# Designing an antibody Fv against RelE

The target was the addiction module toxin RelE from Alphaproteobacteria, possibly a single domain of it.

Target sequence: MDKAPVHTVVATLAFQKRAKALGVSEAELNAIYDLYQSNPGFGKVEPRTGGLRKGRVAKAATGKSGGYRVFSFFADAANPVFLLWMIDKTDDDSLTGEQKNAFKAALAKLKKELRK

Starting Fv, numbered sequentially along each chain: VH: QVQLQQSGAELARPGASVKLSCKASGYTSTSQLISWVKQRTGQGLEWIGENNLDTGSAYHNEKFRGKATLTADKSSSTAYVQLSSLTSEDSAVYFCARANDNENLDYWGQGTLVTVSA VL: DVLMTQTPLSLPVSLGDQASISCRSSQSLRDNVGHNYLEWYLQKPGQSPKLLIYKASNRFSGVPDRFSGSGSGTDFTLKISRVEAEDLGVYYCFQTFFFPLTFGGGTKLEIK

Backbone model:
Amino acid sequence: MDKAPVHTVVATLAFQKRAKALGVSEAELNAIYDLYQSNPGFGKVEPRTGGLRKGRVAKAATGKSGGYRVFSFFADAANPVFLLWMIDKTDDDSLTGEQKNAFKAALAKLKKELRK
Amino acid sequence: QVQLQQSGAELARPGASVKLSCKASGYTSTSQLISWVKQRTGQGLEWIGENNLDTGSAYHNEKFRGKATLTADKSSSTAYVQLSSLTSEDSAVYFCARANDNENLDYWGQGTLVTVSA
Amino acid sequence: DVLMTQTPLSLPVSLGDQASISCRSSQSLRDNVGHNYLEWYLQKPGQSPKLLIYKASNRFSGVPDRFSGSGSGTDFTLKISRVEAEDLGVYYCFQTFFFPLTFGGGTKLEIK
Repeated sequence: MDKAPVHTVVATLAFQKRAKALGVSEAELNAIYDLYQSNPGFGKVEPRTGGLRKGRVAKAATGKSGGYRVFSFFADAANPVFLLWMIDKTDDDSLTGEQKNAFKAALAKLKKELRK
Repeated sequence: QVQLQQSGAELARPGASVKLSCKASGYTSTSQLISWVKQRTGQGLEWIGENNLDTGSAYHNEKFRGKATLTADKSSSTAYVQLSSLTSEDSAVYFCARANDNENLDYWGQGTLVTVSA
Repeated sequence: DVLMTQTPLSLPVSLGDQASISCRSSQSLRDNVGHNYLEWYLQKPGQSPKLLIYKASNRFSGVPDRFSGSGSGTDFTLKISRVEAEDLGVYYCFQTFFFPLTFGGGTKLEIK
């Protein structure tokens, strides 16, 4: 049986380091990657970010509370979805203004590279 | 129809605190953003910060650190700015304005005059 | 912070004249799809500001077509093709791309 087509997901170094710092398990990471491979536009555009999406992802299994927020960028179907950042809802629910500025700068650089 | 009703004029002494309110009604967009803007008599506009009425979070412009504190009450759709340790420099009209789905300030309140005098 | 510089500070005109107001930002306000996060507002005497132009060139609903916005990146212009008495007041540019959001210093459009 053939697998359904999946989209390319690129997890940035910042995302990977953040996931490790939050204690996100390998099983949880794989579930996040599978989600974005099947639905690269997952999440809602976060205001004042220039197009960053915030996706709500449940924590796996008994013993964890709350959920994660995954921050992604998806320009169009011809490009990968980028996983840029992650927060644990028990600590935060949104980005600060300084974080939004930093992501706008990172997105501007990324968008420029995609045009090449 | 979107309406932003601001609280009434404030007369305060130096060193006091005041809390201004902005009640939103008639929202037809998914945006819950309310900006606060200061204008001293005969001067330009300064952006103080922005409430998100849905999440309760706020951005505070660093220029107003320690001066202005933004809070919100989701159940009453009301945004607040508290001004602390008032001086004559705080005498101004304070506007609230909502951001629409395109994130621009399409509706503004009538403004609240704050006068700080000895 | 992004510095927004408006010129001129004051613009005396006769009714029926064309008016042109410049706004320059210290950082680019353009995203990768070509949107410029630059807005124009008019504040008439004794009133709250009103939105005229968003994303540099789009007229807000109900704004007369004698108003036009142009520019990209760091340089923006508001033009009024034929000034009417109701157009008098102070014009502000406003950037919403970077926190903190910042206004220009204003341009007063007034009768000669």

All structures and outcomes here came from computational prediction rather than measurement, and real binding may differ.

## Target R48 and the surrounding binder loops

The first mutant combined E to D at position H:103 with T to D at position L:96, and the result was a large predicted loss against the starting design. (H: and L: mark the binder's heavy and light chains; residues without a prefix belong to the target.) H:E103, in CDR-H3, had packed against P47 and R48 in a target loop. Its backbone hydrogen-bonded to R48, and its side chain to the backbone of R48. L:T96, in CDR-L3, had only grazed R48 and K104. The mutant could not be placed reliably on the target, so there were no new contacts to read, and either substitution might have been responsible.

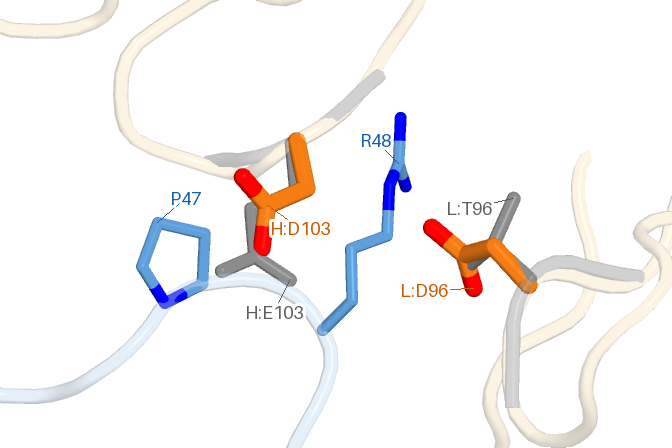
E to D at positions H:103 and L:96, overlaid on the earlier pose near P47 and R48, with old side chains gray, new ones orange and target residues blue. Dashes in these pictures mark polar contacts in a single prediction; the description keeps to bonds found in a majority of the models.

Pairing E to S at position H:50 with N to V at position L:32 also made the modelled interface deteriorate sharply. H:E50 had packed against R48 and formed a salt bridge with it, while L:N32, in CDR-L1, had rested on K111. No dependable pose remained. Serine is short and uncharged, so losing the salt bridge was a plausible cause, although its effect could not be separated from that of the valine.

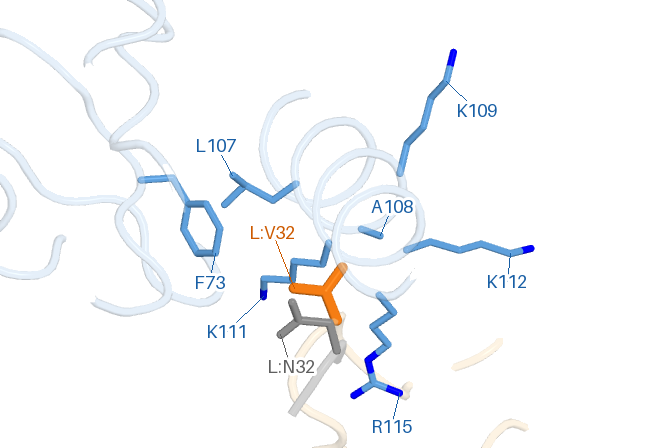
N to V at position L:32, overlaid on the earlier pose with target residues including F73, L107, K111 and K112.

A mutant with F to Y at position L:99 and L to N at position L:101 was expected to be a much weaker binder. L:F99 had bridged two parts of the target, packing on R48 in the loop and on G97 and K100 in a helix, while its backbone hydrogen-bonded to N101. L:L101 had also lain against R48. Both substitutions put polar groups where nonpolar side chains had been, which may explain why no convincing complex emerged, but neither was tested alone.

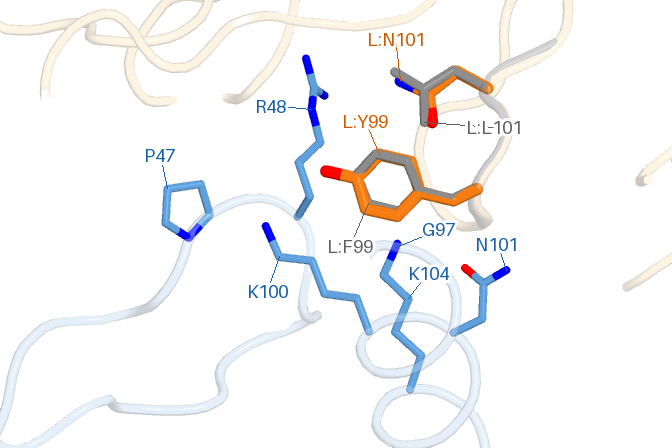
F to Y at position L:99 and L to N at position L:101, overlaid on the earlier pose beside P47, R48, G97, K100, N101 and K104.

On its own, Y in place of E at position H:103 brought a large predicted loss. The glutamate's hydrogen bonds and packing at P47 and R48 gave way to an uncertain placement of the whole Fv. Tyrosine can form hydrogen bonds, but it is bulky and neutral, and probably could not stand in for a carboxylate fitted closely to this loop.

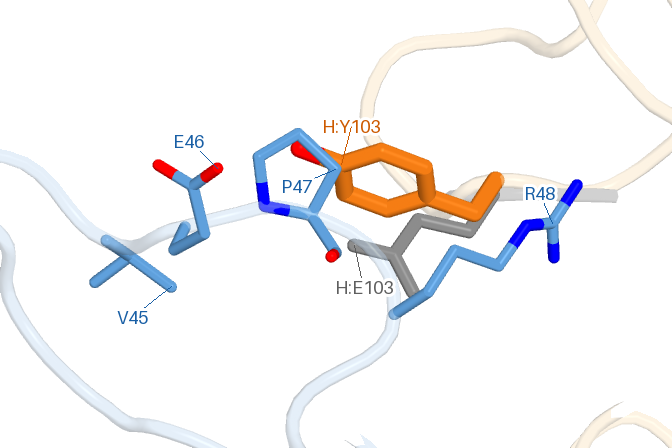
E to Y at position H:103, overlaid on the earlier pose next to V45, E46, P47 and R48.

With S to R at position H:35, in CDR-H1, the modelled interface deteriorated severely. The serine had made only marginal contact with R48, and the mutant had no trustworthy pose. A long, positive side chain here would be likely both to crowd R48 and to repel it. A residue that contributes little contact may still matter because it leaves room.

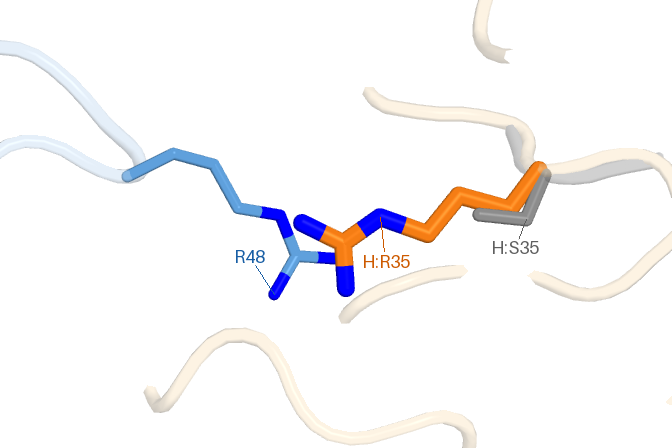
S to R at position H:35, overlaid on the earlier pose near R48.

The substitution L to E at position H:105, in CDR-H3, likewise gave a far weaker predicted binder. The leucine had just brushed R48. An added acid might seem a good partner for arginine, yet no reliable complex was obtained. The contacts did not explain this; one possibility is that the leucine supported the loop from a site too enclosed for a charge.

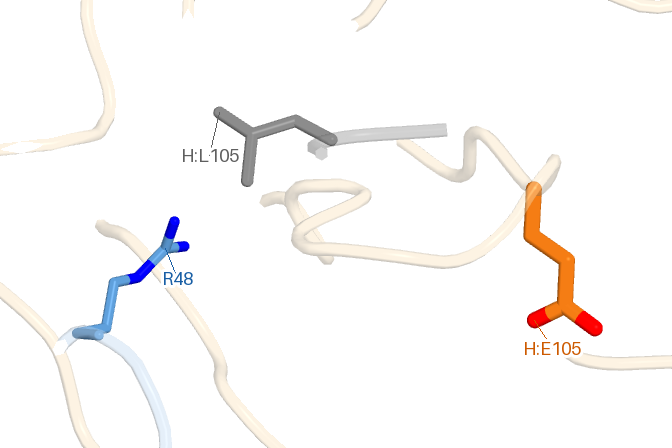
L to E at position H:105, overlaid on the earlier pose near R48.

E to D at position H:103, this time alone, produced a large predicted loss. Aspartate kept the negative charge, but the defined pose against P47 and R48 disappeared. Being one methylene shorter, it may have failed to reach the backbone of R48. This substitution was therefore sufficient for a loss like that of the first mutant, and the effect of L:D96 remained unknown.

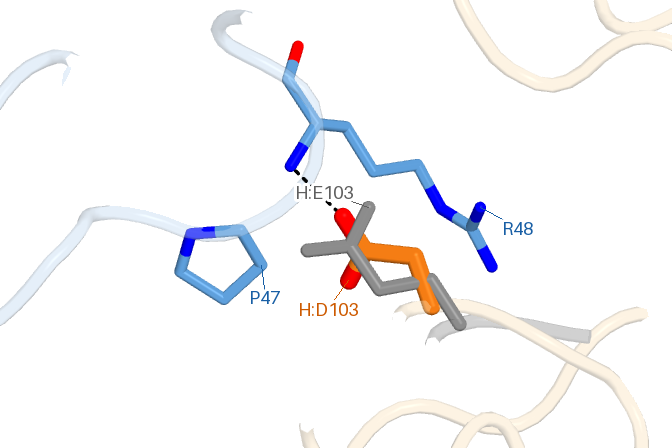
E to D at position H:103, shown with P47 and R48.

Reversing the charge, with E to K at position H:103, was also expected to weaken binding greatly. Again the Fv had no well-defined position. The lysine side chain cannot accept a hydrogen bond as glutamate does, and it would bring positive charge close to R48. Together, the D, Y and K mutants suggested that this site needed both the reach and the carboxylate of glutamate. The starting design remained the best design so far.

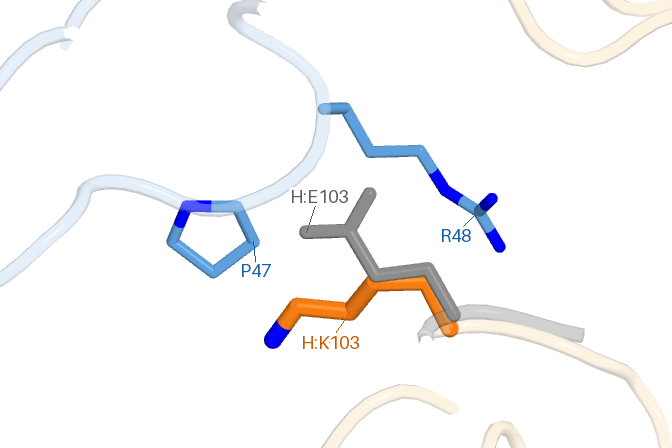
E to K at position H:103, overlaid on the earlier pose beside P47 and R48.

## The light-chain loops and the target helix

G to E at position L:34, in CDR-L1, gave a predicted gain. Neither the glycine nor the glutamate touched the target consistently, although elsewhere the backbone of L:T96 gained a hydrogen bond to K104. The contacts thus offered no direct explanation. The glutamate may have restrained a flexible loop, or complemented the positive charge of this lysine-rich helix from a distance. This mutant became the best design so far, and L:E34 was carried forward.

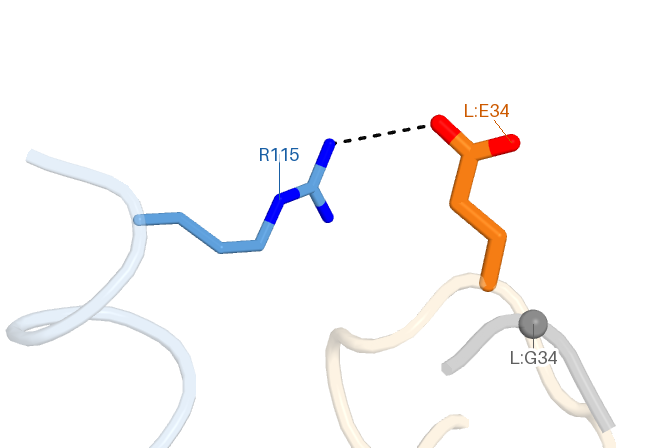
G to E at position L:34, shown with R115.

On that background, E to Y at position H:103 together with T to W at position L:96 made the modelled interface much worse. The glutamate had still gripped P47 and R48, and the threonine had held its new backbone hydrogen bond to K104. With the two large rings in their place, no credible pose was found. Since H:Y103 had already caused a large predicted loss alone, little could be inferred about the tryptophan.

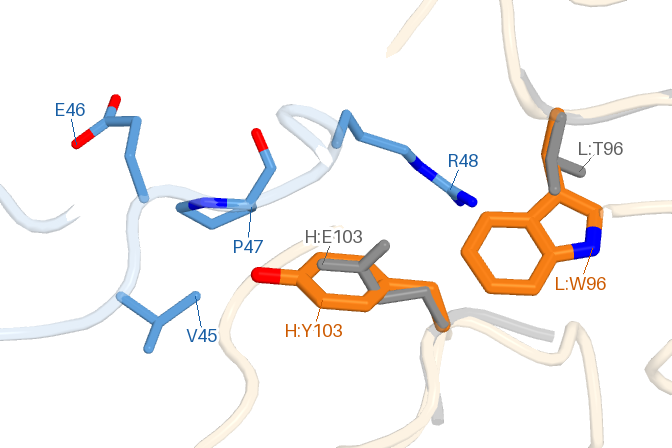
E to Y at position H:103 and T to W at position L:96, overlaid on the earlier pose near V45, E46, P47 and R48.

The mutant with F to R at position L:97 was expected to be a weaker binder than the best design so far. The phenylalanine had packed on K104 and hydrogen-bonded to it through the backbone. Arginine preserved the backbone bond but lost the packing, and a gain in packing between H:E50 and R48 did not compensate. An aromatic ring probably suited the long hydrocarbon stem of the lysine better than another positive side chain did.

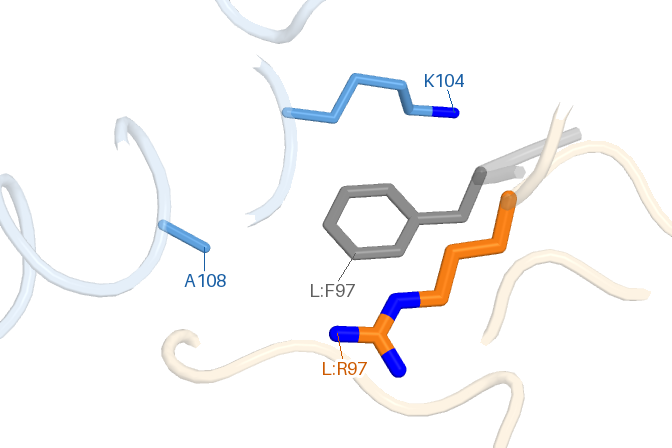
F to R at position L:97, shown with K104 and A108.

The modelled interface improved with N to I at position L:32. In the best design so far, the asparagine had lain against K112. Isoleucine instead packed on F73 in a target strand and on L107 and K111 in the helix, and its backbone hydrogen-bonded to K111. L:E34 now formed a salt bridge with K111, while the bond from L:T96 to K104 was lost. The nonpolar side chain appeared to have found a hydrophobic patch that asparagine had left unused. This also made H:S50 the likelier cause of the earlier loss involving the similar L:V32, without proving it. L:I32 was kept alongside L:E34.

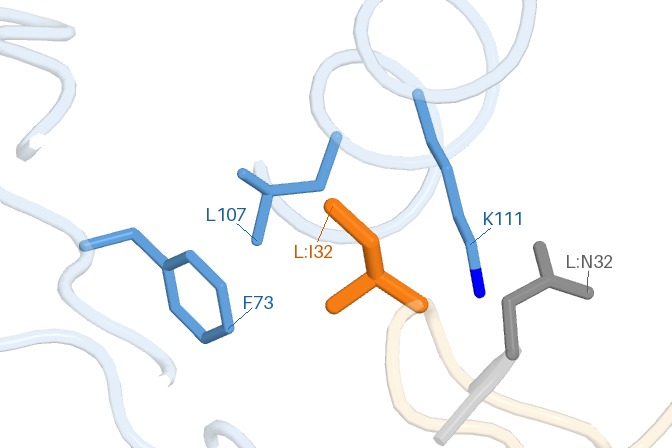
N to I at position L:32, with the old binder overlaid on the new pose beside F73, L107 and K111.

Next came F to E at position L:99, and a steep predicted loss. The ring had still been packed among R48, G97 and K100, with the backbone bonded to N101, whereas the mutant could not be positioned with any certainty. Despite the positive charges on R48 and K100, this site seemed to need a broad nonpolar surface more than an opposite charge.

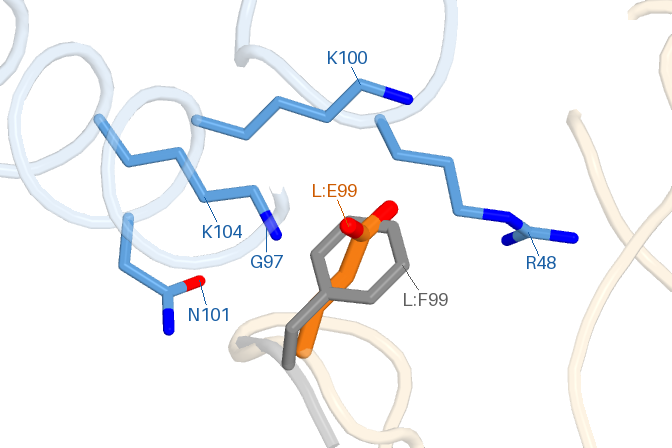
F to E at position L:99, shown with R48, G97, K100, N101 and K104.

F to N at position L:99 was similarly expected to give a far weaker binder. This smaller, neutral residue also left no reliable pose in place of the ring's contacts with the loop and helix, so unwanted charge could not be the whole explanation. Every replacement tried here was more polar than phenylalanine, consistent with a need for nonpolar packing.

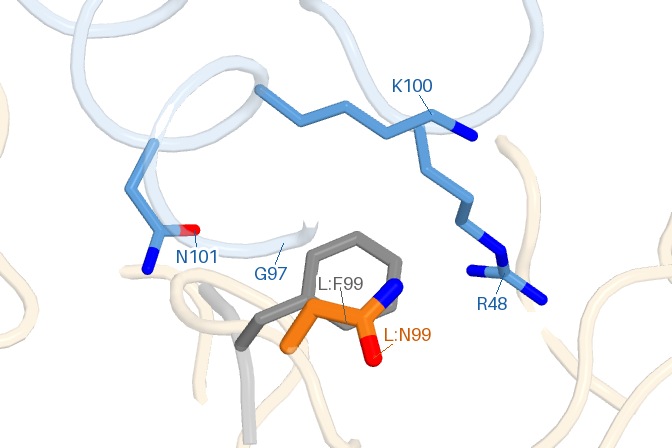
F to N at position L:99, shown with R48, G97, K100 and N101.

## CDR-H2 and CDR-L1

When Y to K at position H:59 was combined with Y to P at position L:37, the modelled interface deteriorated badly. H:Y59, in CDR-H2, had packed on G97, and L:Y37, in CDR-L1, had only skimmed G50. The mutant yielded no dependable complex. Lysine removed a flat ring from the exposed surface at a glycine, and proline may have distorted the light-chain loop, but the two effects could not be told apart.

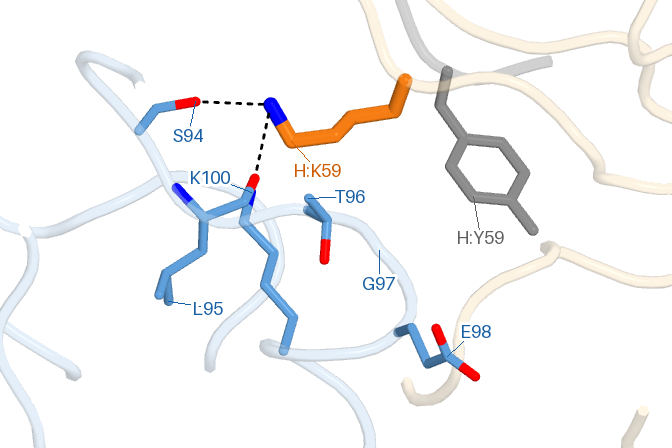
Y to K at position H:59, shown with S94, L95, T96, G97, E98 and K100.

N to D at position H:52 together with I to Y at position L:32 delivered a predicted gain over the best design so far. At H:52, both residues made only slight contact with P47. L:Y32 retained the packing on F73, L107 and K111 and the backbone bond to K111, while extending to A75 and F82 and hydrogen-bonding to N79. Its ring appeared to cover more of the hydrophobic patch, with a polar partner available at the rim.

In CDR-H2, H:S57 gained a hydrogen bond to S94, and H:Y59 gained packing on T96 and a hydrogen bond to the backbone of L95. L:L101 no longer packed on R48. Both substitutions were kept, and neither could be credited separately.

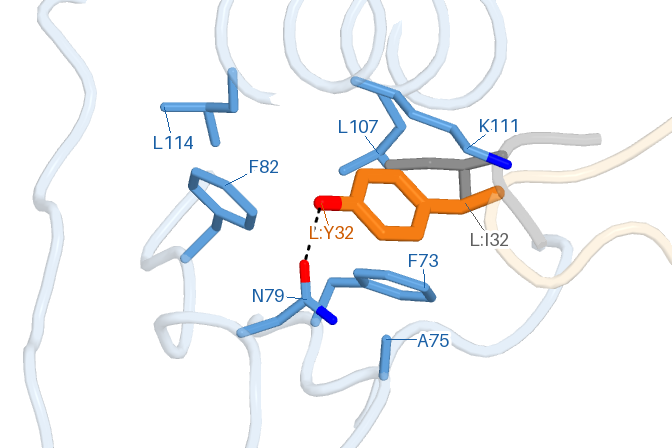
I to Y at position L:32, shown with F73, A75, N79, F82, L107, K111 and L114.

## What RelE wants from a binder

That last mutant was the best design overall. It differed from the start by H:D52, L:Y32 and L:E34, had a confidently modelled interface, and was expected to be a much stronger binder.

Final Fv: VH: QVQLQQSGAELARPGASVKLSCKASGYTSTSQLISWVKQRTGQGLEWIGENDLDTGSAYHNEKFRGKATLTADKSSSTAYVQLSSLTSEDSAVYFCARANDNENLDYWGQGTLVTVSA VL: DVLMTQTPLSLPVSLGDQASISCRSSQSLRDYVEHNYLEWYLQKPGQSPKLLIYKASNRFSGVPDRFSGSGSGTDFTLKISRVEAEDLGVYYCFQTFFFPLTFGGGTKLEIK

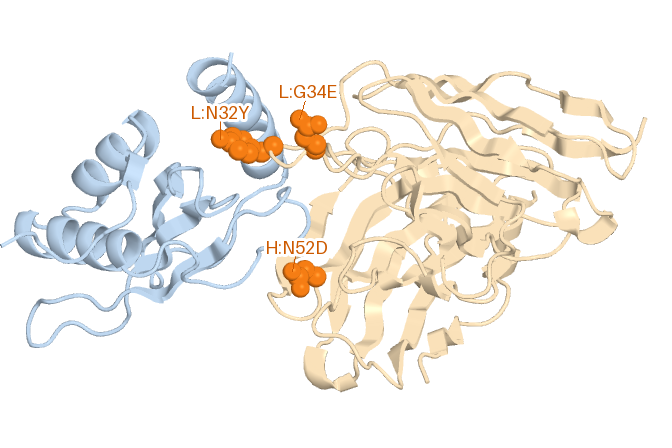
The final complex, with the target pale blue, the binder pale orange and the side chains that differ from the start as orange spheres.

The predictions favored a closely fitted site around R48: glutamate at H:103 for hydrogen bonding, H:E50 for the salt bridge, and H:L33 packing against P47 and R48. Along the helix, they favored phenylalanine at L:99 and L:97, against G97, K100 and K104. In the final model, L:F98 added packing on N101 and K104, and H:Y59 contacted the stretch from L95 to K100.

The gains all involved CDR-L1. There the predictions favored a sizeable hydrophobic or aromatic residue at L:32, facing the patch formed by F73, F82 and L107, and glutamate at L:34, which came to pair with K111.

They disfavored shortening H:E103 or replacing its acid, putting arginine at H:35 or L:97, adding an acid at H:105, and exchanging the L:F99 ring for a polar side chain. Even on this positively charged surface, negative charge was favored only at particular positions, and several of the target's lysines and its central arginine were met by aromatic packing.